A nanobody against a Flavobacteriaceae cupin domain-containing protein

The binder covers a face of beta strands and neighbouring loops on a cupin domain-containing protein from Flavobacteriaceae. Hydrophobic side chains lie among polar and charged ones across this surface. All structures and outcomes here are computed predictions, and none has been tested experimentally.

Target sequence: MNKNSITDIPIKGLNVTKIFTTDSTETLLISLEKGETFPTHTSPKTTLLVVLEGKIDFHIENKIVTLAKHQCYSFEKNIEHYVTAHKNSRFLIIR

Starting nanobody: QVQLVESGGGLVQAGGSLRLSCAASRSTFIIFFMGWYRQAPGKQRELVADINSVGITNYADSVKGRFTIARDNAKNTAYLQMNSLKPEDTAVYYCNALALDYGLEDLWGQGTQVTVSS

Folding the sequences together gives this model.
């Protein structure tokens, strides 16, 4: 089990880091710079998003869910979404 | 369709070196993450090394100082330089990538055998 530091990943542009993986689960760290976009995509699994710092808009199904530090949002697999950042943000994708 | 194509495996004497390559075929998509796992007979697949799109690396303790991962973003290719190879490095080595064009799903290569003889 390797030690990982979330804060060692700079918030510059868009970065996706795999911080934990098993046969059945995966946790991704997303670092998204203020004003940047995580382009439209889907998740292959039902997903929990957890904001660690910053503030994002989660765009899904023609609605916007604004999420700040420590807020969570879950969404179903295979639904298109994209993310925009109000400020430098880090969030987890757990699936 | 994107596939991961591995090369560079083979038979080598202990203390020797090999360089593995993994290329994403026909990719116009964003590849965030590339890495290498290995699996020896009767053991679970384990992480060897990985690298994100900005060059930040992570290594298993068992390979630190001996293996180096690098990435050519223009070619969507990752390289694993394996130096000072030991018999315990014998395994099938699998390339892994995380790409946007597959819904952030892990892509896996078919594996390449590395055998280190004493």
């Amino acid at each position: 089990m390797n030690k990982n530091s979330i804060t060692d990943i700079p918030i510059k542009g868009l970065n996706v880091t795999k911080i934990f993986t098993t046969d059945s689960t995966e946790t991704l760290l997303i670092s998204l710079e203020k004003g940047e976009t995580f382009p439209t995509h889907t998740s292959p699994k039902t997903t929990l998003l957890v904001v660690l710092e910053g503030k994002i808009d989660f765009h899904i199904e023609n609605k916007i869910v604004t999420l700040a530090k420590h807020q969570c949002y879950s969404f179903e697999k295979n639904i298109e979404h994209y993310v925009t950042a109000h400020k430098n943000s880090r969030f987890l994708i757990i699936r | 369709q994107v596939q991961l194509v591995e090369s560079g495996g083979g038979l080598v004497q202990a203390g020797g070196s090999l360089r593995l390559s993994c290329a994403a075929s026909r990719s116009t998509f964003i590849i965030f993450f590339m890495g290498w796992y290995r699996q020896a007979p009767g053991k679970q697949r384990e992480l060897v090394a990985d690298i994100n799109s900005v060059g930040i690396t992570n290594y298993a303790d068992s390979v630190k100082g001996r293996f180096t991962i690098a990435r050519d973003n223009a070619k969507n290719t990752a390289y694993l330089q394996m130096n000072s190879l030991k018999p315990e490095d014998t395994a099938v080595y699998y390339c892994n990538a995380l790409a946007l064009d597959y819904g952030l799903e892990d892509l896996w290569g078919q594996g390449t055998q590395v055998t280190v003889s004493s």

Numbering runs sequentially along each chain and follows no antibody scheme. Every mutation is in the binder, and each design is built from the incumbent, the best design so far, which is replaced only when bettered.

The first design changes F to Y at position 32 in CDR1 and V to I at position 54 in CDR2. F32 rests on target L14 and V16, while V54 just grazes target N15. This variant is predicted to be a stronger binder than the starting nanobody and becomes the incumbent. Y32 keeps the same partners, and I54 lies against target P10 and N15. The longer isoleucine may fill a gap, though neither mutation can be credited alone.

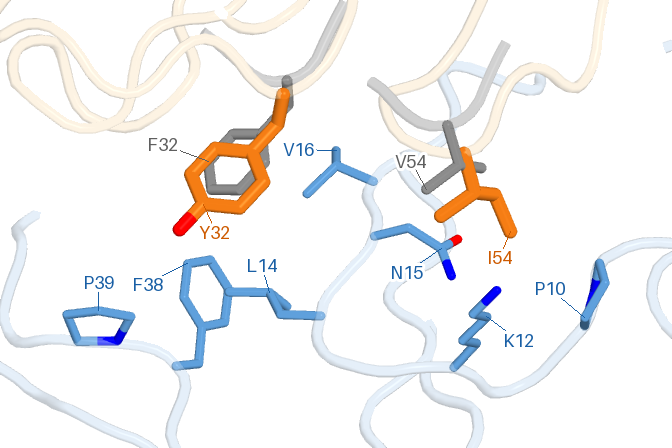
F to Y at position 32 and V to I at position 54 near target P10, L14, N15 and V16, with old side chains gray, new ones orange and target residues blue. The close-ups each come from a single predicted structure, whose polar contacts are dashed; only those that persist from model to model count as bonds in the text.

Next come I to M at position 56 in CDR2, which touches target P10, and Y to I at position 102 in CDR3, which has no lasting contact. Carrying both, the binder is expected to bind worse than the incumbent. M56 adds target I9, but binder N52 loses its hydrogen bond to target T17 and I54 leaves target N15, suggesting that CDR2 shifts unfavorably.

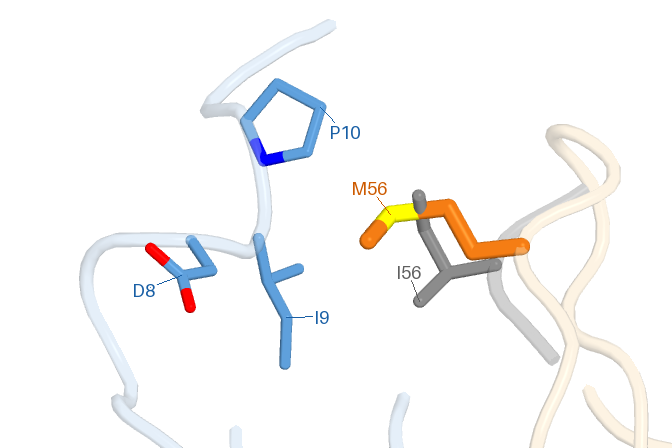
I to M at position 56, beside target I9 and P10.

Another design changes Y to R at position 32, F to E at 33, N to R at 96 and G to Y at 103. Y32 covers target L14 and V16, F33 covers target T17 and K18, N96 hydrogen-bonds to K18, and the G103 backbone bonds to target R95. The predicted outcome for binding is a steep decline. No reliable bound arrangement emerges. Charges on hydrophobic surface and an arginine beside target K18 are plausible causes, but cannot be separated.

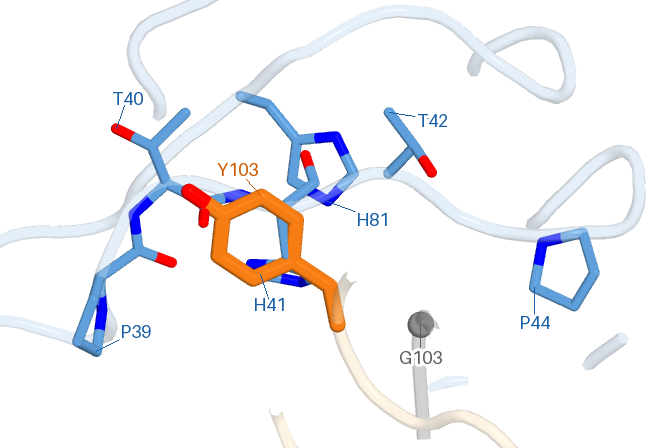
G to Y at position 103, laid onto the earlier design's pose near target H41, T42 and P44.

In CDR3, L to F at position 104 replaces a side chain lying against target V16, L28 and F38. One would expect this variant to bind about as tightly as the incumbent. The ring keeps those partners and the backbone hydrogen bond to target R95, so the patch seems to accept either hydrophobe. Leucine stays.

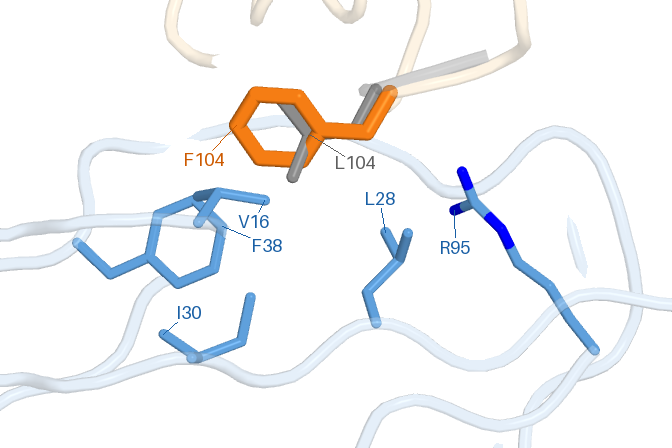
L to F at position 104, among target V16, L28, I30 and F38.

F to S at position 33 is paired with L to Y at position 100. F33 sits on target T17 and K18, and L100 on target F38, P39 and H41. As modelled, this binder should bind less avidly than the incumbent. S33 only skims K18, while Y100 gives up F38 and hydrogen-bonds to the backbone of target T40. That bond probably fails to repay the lost hydrophobic packing.

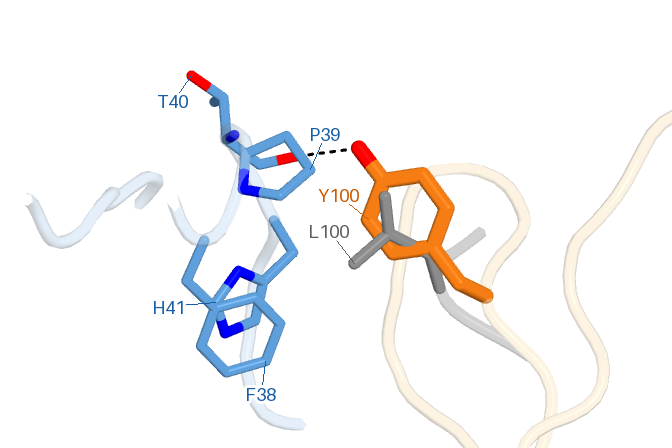
L to Y at position 100, beside target F38, P39, T40 and H41.

The next design changes Y to W at position 32, F to Y at 33, N to P at 52 and E to V at 105. The old aromatics cover target L14, V16, T17 and K18, N52 hydrogen-bonds to T17, and E105 rests on target P44. Given these mutations, the binder is predicted to bind worse than the incumbent. The new rings keep their partners, but proline cannot make the T17 bond and V105 leaves P44. Either loss could contribute, as could the added bulk.

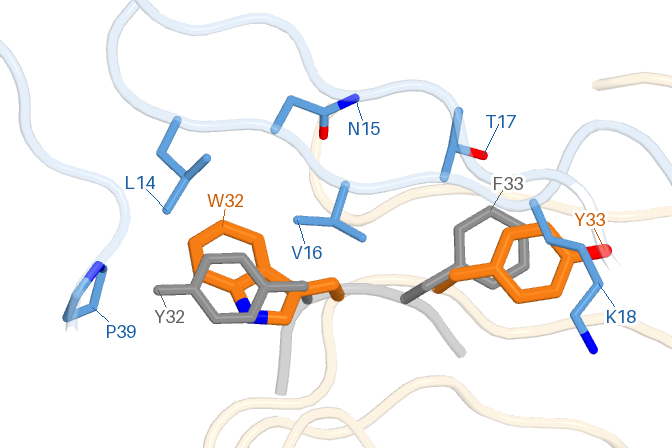
F to Y at position 33 and Y to W at position 32, near target L14, V16, T17 and K18.

I to S at position 54 alters the residue touching target P10 and N15. Set against the incumbent, this variant is a weaker binder in the prediction. Serine hydrogen-bonds to N15 but no longer reaches P10, which suggests that nonpolar coverage is worth more here than a polar bond competing with water.

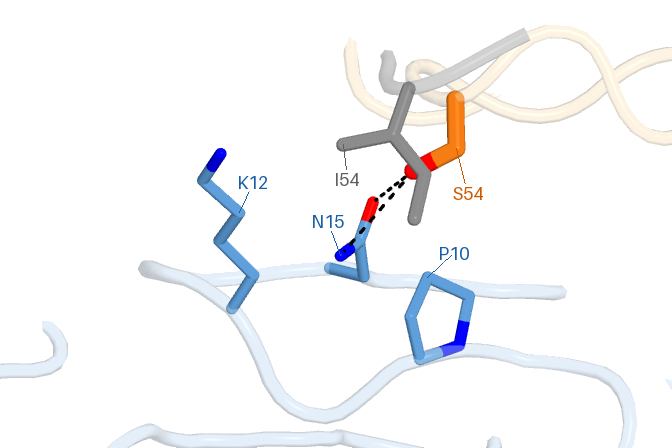
I to S at position 54, near target P10 and N15.

Y to W at position 32, over target L14 and V16, is now made alone. With it, the binder is modelled to bind far worse than the incumbent. Tryptophan touches the same residues, but binder N52 loses its bond to target T17, I54 leaves target N15 and L98 leaves target K18. Although other contacts form, the larger ring may push the binder out of its fit.

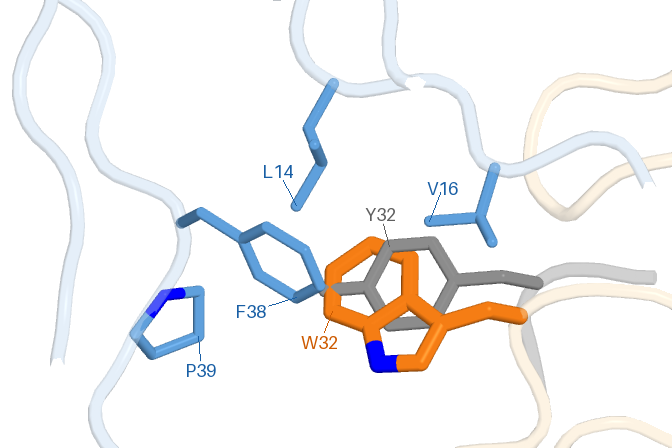
Y to W at position 32, near target L14, V16 and F38.

F to V at position 33 replaces the CDR1 ring lying on target T17 and K18. The computed outcome for binding is a large improvement, and this design becomes the incumbent. V33 sits against target V16 and K18, binder Y32 reaches target F38, and binder N52 gains hydrogen bonds to target N15 and the V16 backbone. A compact hydrophobe probably lets the binder settle closer to the strand while keeping packing that serine would lack.

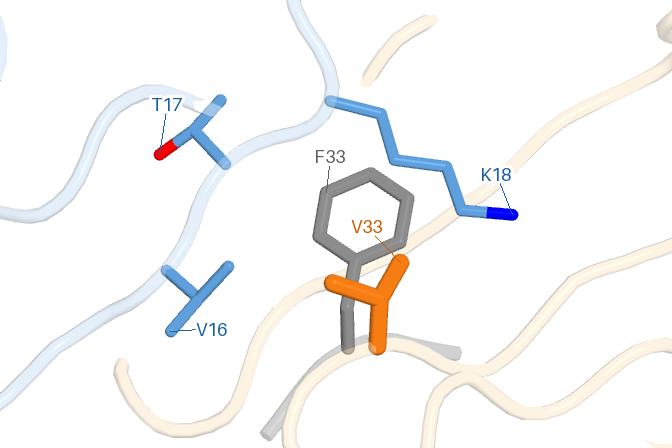
F to V at position 33, beside target V16, T17 and K18.

The following design changes F to D at position 29, Y to R at 102, G to T at 103 and L to F at 104. F29 has no stable contact, Y102 now touches and hydrogen-bonds to target T42 and E80, G103 brushes T42, and the L104 side chain rests on target H41. One would expect tighter binding than the incumbent's, and all these mutations are carried forward.

D29 stays free, and R102 keeps the backbone bond to T42 but loses E80. T103 hydrogen-bonds to T42 and touches target P44. F104 spans target V16, L28, I30, F38 and H41, keeping its backbone bonds to target T42 and R95. Binder Y37 and N58 also gain hydrogen bonds to target K18. Fuller CDR3 packing may explain the gain, but phenylalanine alone made no clear difference earlier, so the credit belongs to the set.

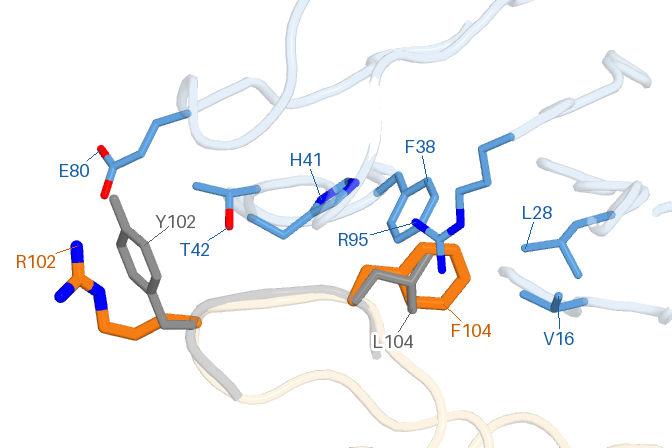
L to F at position 104 and Y to R at position 102, with target V16, L28, F38, H41, T42 and E80.

E to D at position 105 shortens the CDR3 acid resting on target P44. The binder is expected to bind about as avidly as the incumbent. D105 keeps P44 and lies near the like charge of target E26, apparently at little cost.

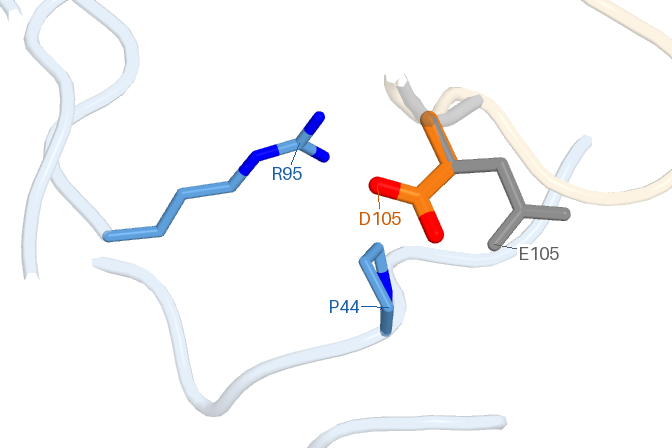
E to D at position 105, near target P44 and R95.

Y to L at position 32 exchanges the ring on target L14 and V16 for an aliphatic group. Given this mutation, the binder is modelled to bind much as before. Leucine holds V16 without L14, suggesting that a moderate hydrophobe suffices and a ring is optional.

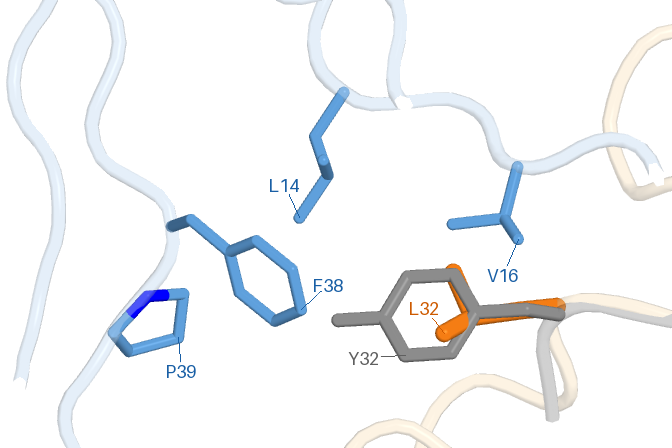
Y to L at position 32, beside target L14 and V16.

S to V at position 53 changes a CDR2 residue in glancing contact with target L14 and N15. The variant is predicted to be roughly equivalent to the incumbent. Valine settles on N15, but binder Y37 and N58 lose their bonds to target K18, so gain and loss may cancel or both be small.

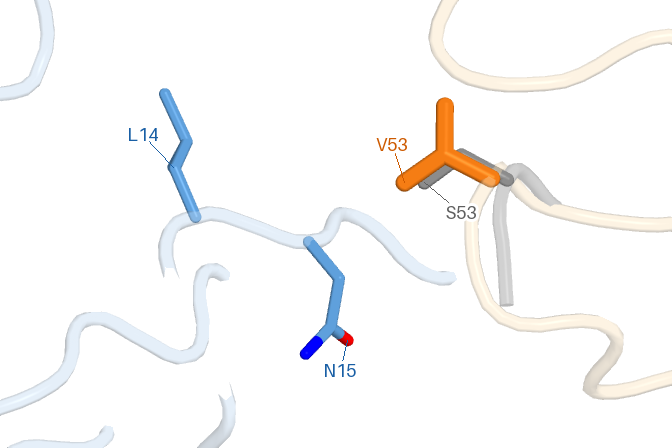
S to V at position 53, beside target L14 and N15.

I to D at position 30 puts a charge where CDR1 just reaches target P39. Carrying it, the binder is expected to bind like the incumbent. D30 makes no persistent contact, consistent with a peripheral position facing solvent.

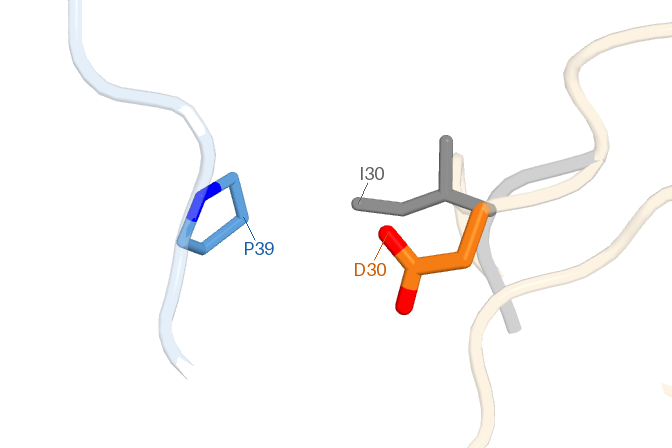
I to D at position 30, near target P39.

Y to D at position 32 comes with N to S at position 52. Y32 covers target L14 and V16, and N52 hydrogen-bonds to target T17 and the V16 backbone. The modelled result is a large decline in binding. D32 keeps only V16, and S52 merely brushes the strand without those bonds. A carboxylate on hydrophobic surface and a serine too short to bond are both credible causes.

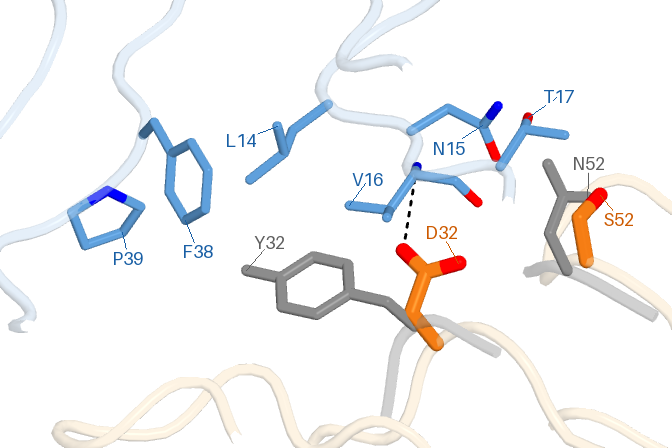
Y to D at position 32 and N to S at position 52, near target L14, N15, V16 and T17.

Y to D at position 59 alters a CDR2 residue whose backbone hydrogen-bonds to target N2. One would expect binding about as tight as the incumbent's. D59 scarcely meets N2, so that bond seems to matter little.

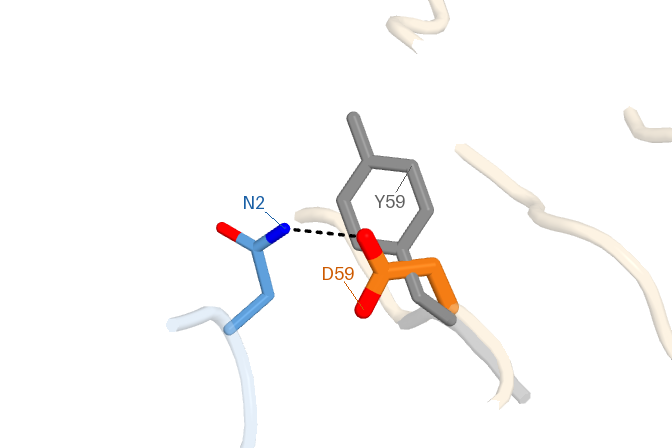
Y to D at position 59, near target N2.

Y to F at position 59 removes the hydroxyl from the same tyrosine beside target N2. This binder is predicted to bind with about the incumbent's strength. F59 has no lasting contact, and the bonds from binder Y37 and N58 to target K18 disappear, suggesting that they too are dispensable.

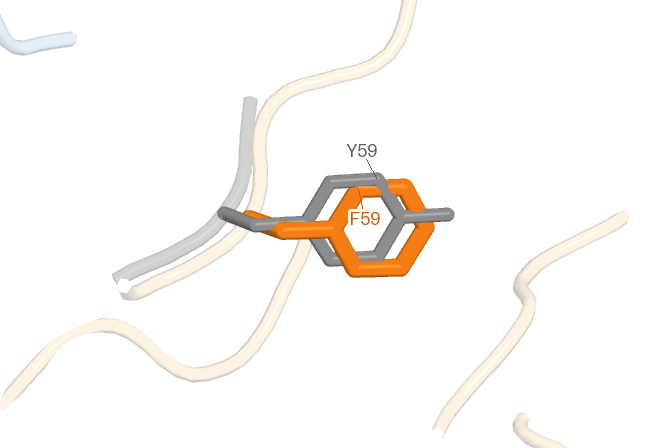
Y to F at position 59, with no target residue close enough to be drawn.

The best design overall carries D29, Y32, V33, I54, R102, T103 and F104, and is predicted to bind far better than the start, with a confidently modelled interface.

Final nanobody: QVQLVESGGGLVQAGGSLRLSCAASRSTDIIYVMGWYRQAPGKQRELVADINSIGITNYADSVKGRFTIARDNAKNTAYLQMNSLKPEDTAVYYCNALALDRTFEDLWGQGTQVTVSS

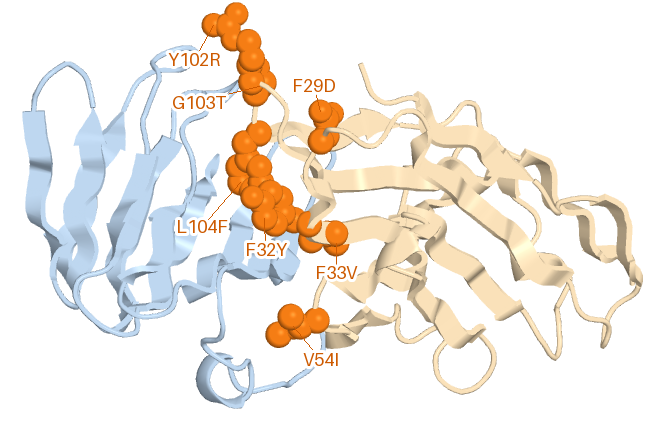
The whole final complex, with the target pale blue, the binder pale orange and side chains that differ from the start as orange spheres.

The predictions favor a binder that fits closely along the target strand from L14 to K18. That means a compact hydrophobe at position 33, where valine gives the clearest single gain, tyrosine or leucine at 32, and isoleucine at 54 to reach target P10. Asparagine at 52 supplies hydrogen bonds to the strand, while binder N96 and D106 meet target K18 with a hydrogen bond and a salt bridge, though none of these polar residues is tested alone.

In CDR3, the favored design places L98, L100 and F104 on the hydrophobic patch around target L28 and F38, with positions 102 to 104 hydrogen-bonding to target T42. Binder positions 30, 53, 59 and 105 tolerate the substitutions tried. The predictions argue against tryptophan at 32 and serine at 54 and, less certainly because the evidence comes from combined mutations, against charge at 32 or 33 and the loss of N52.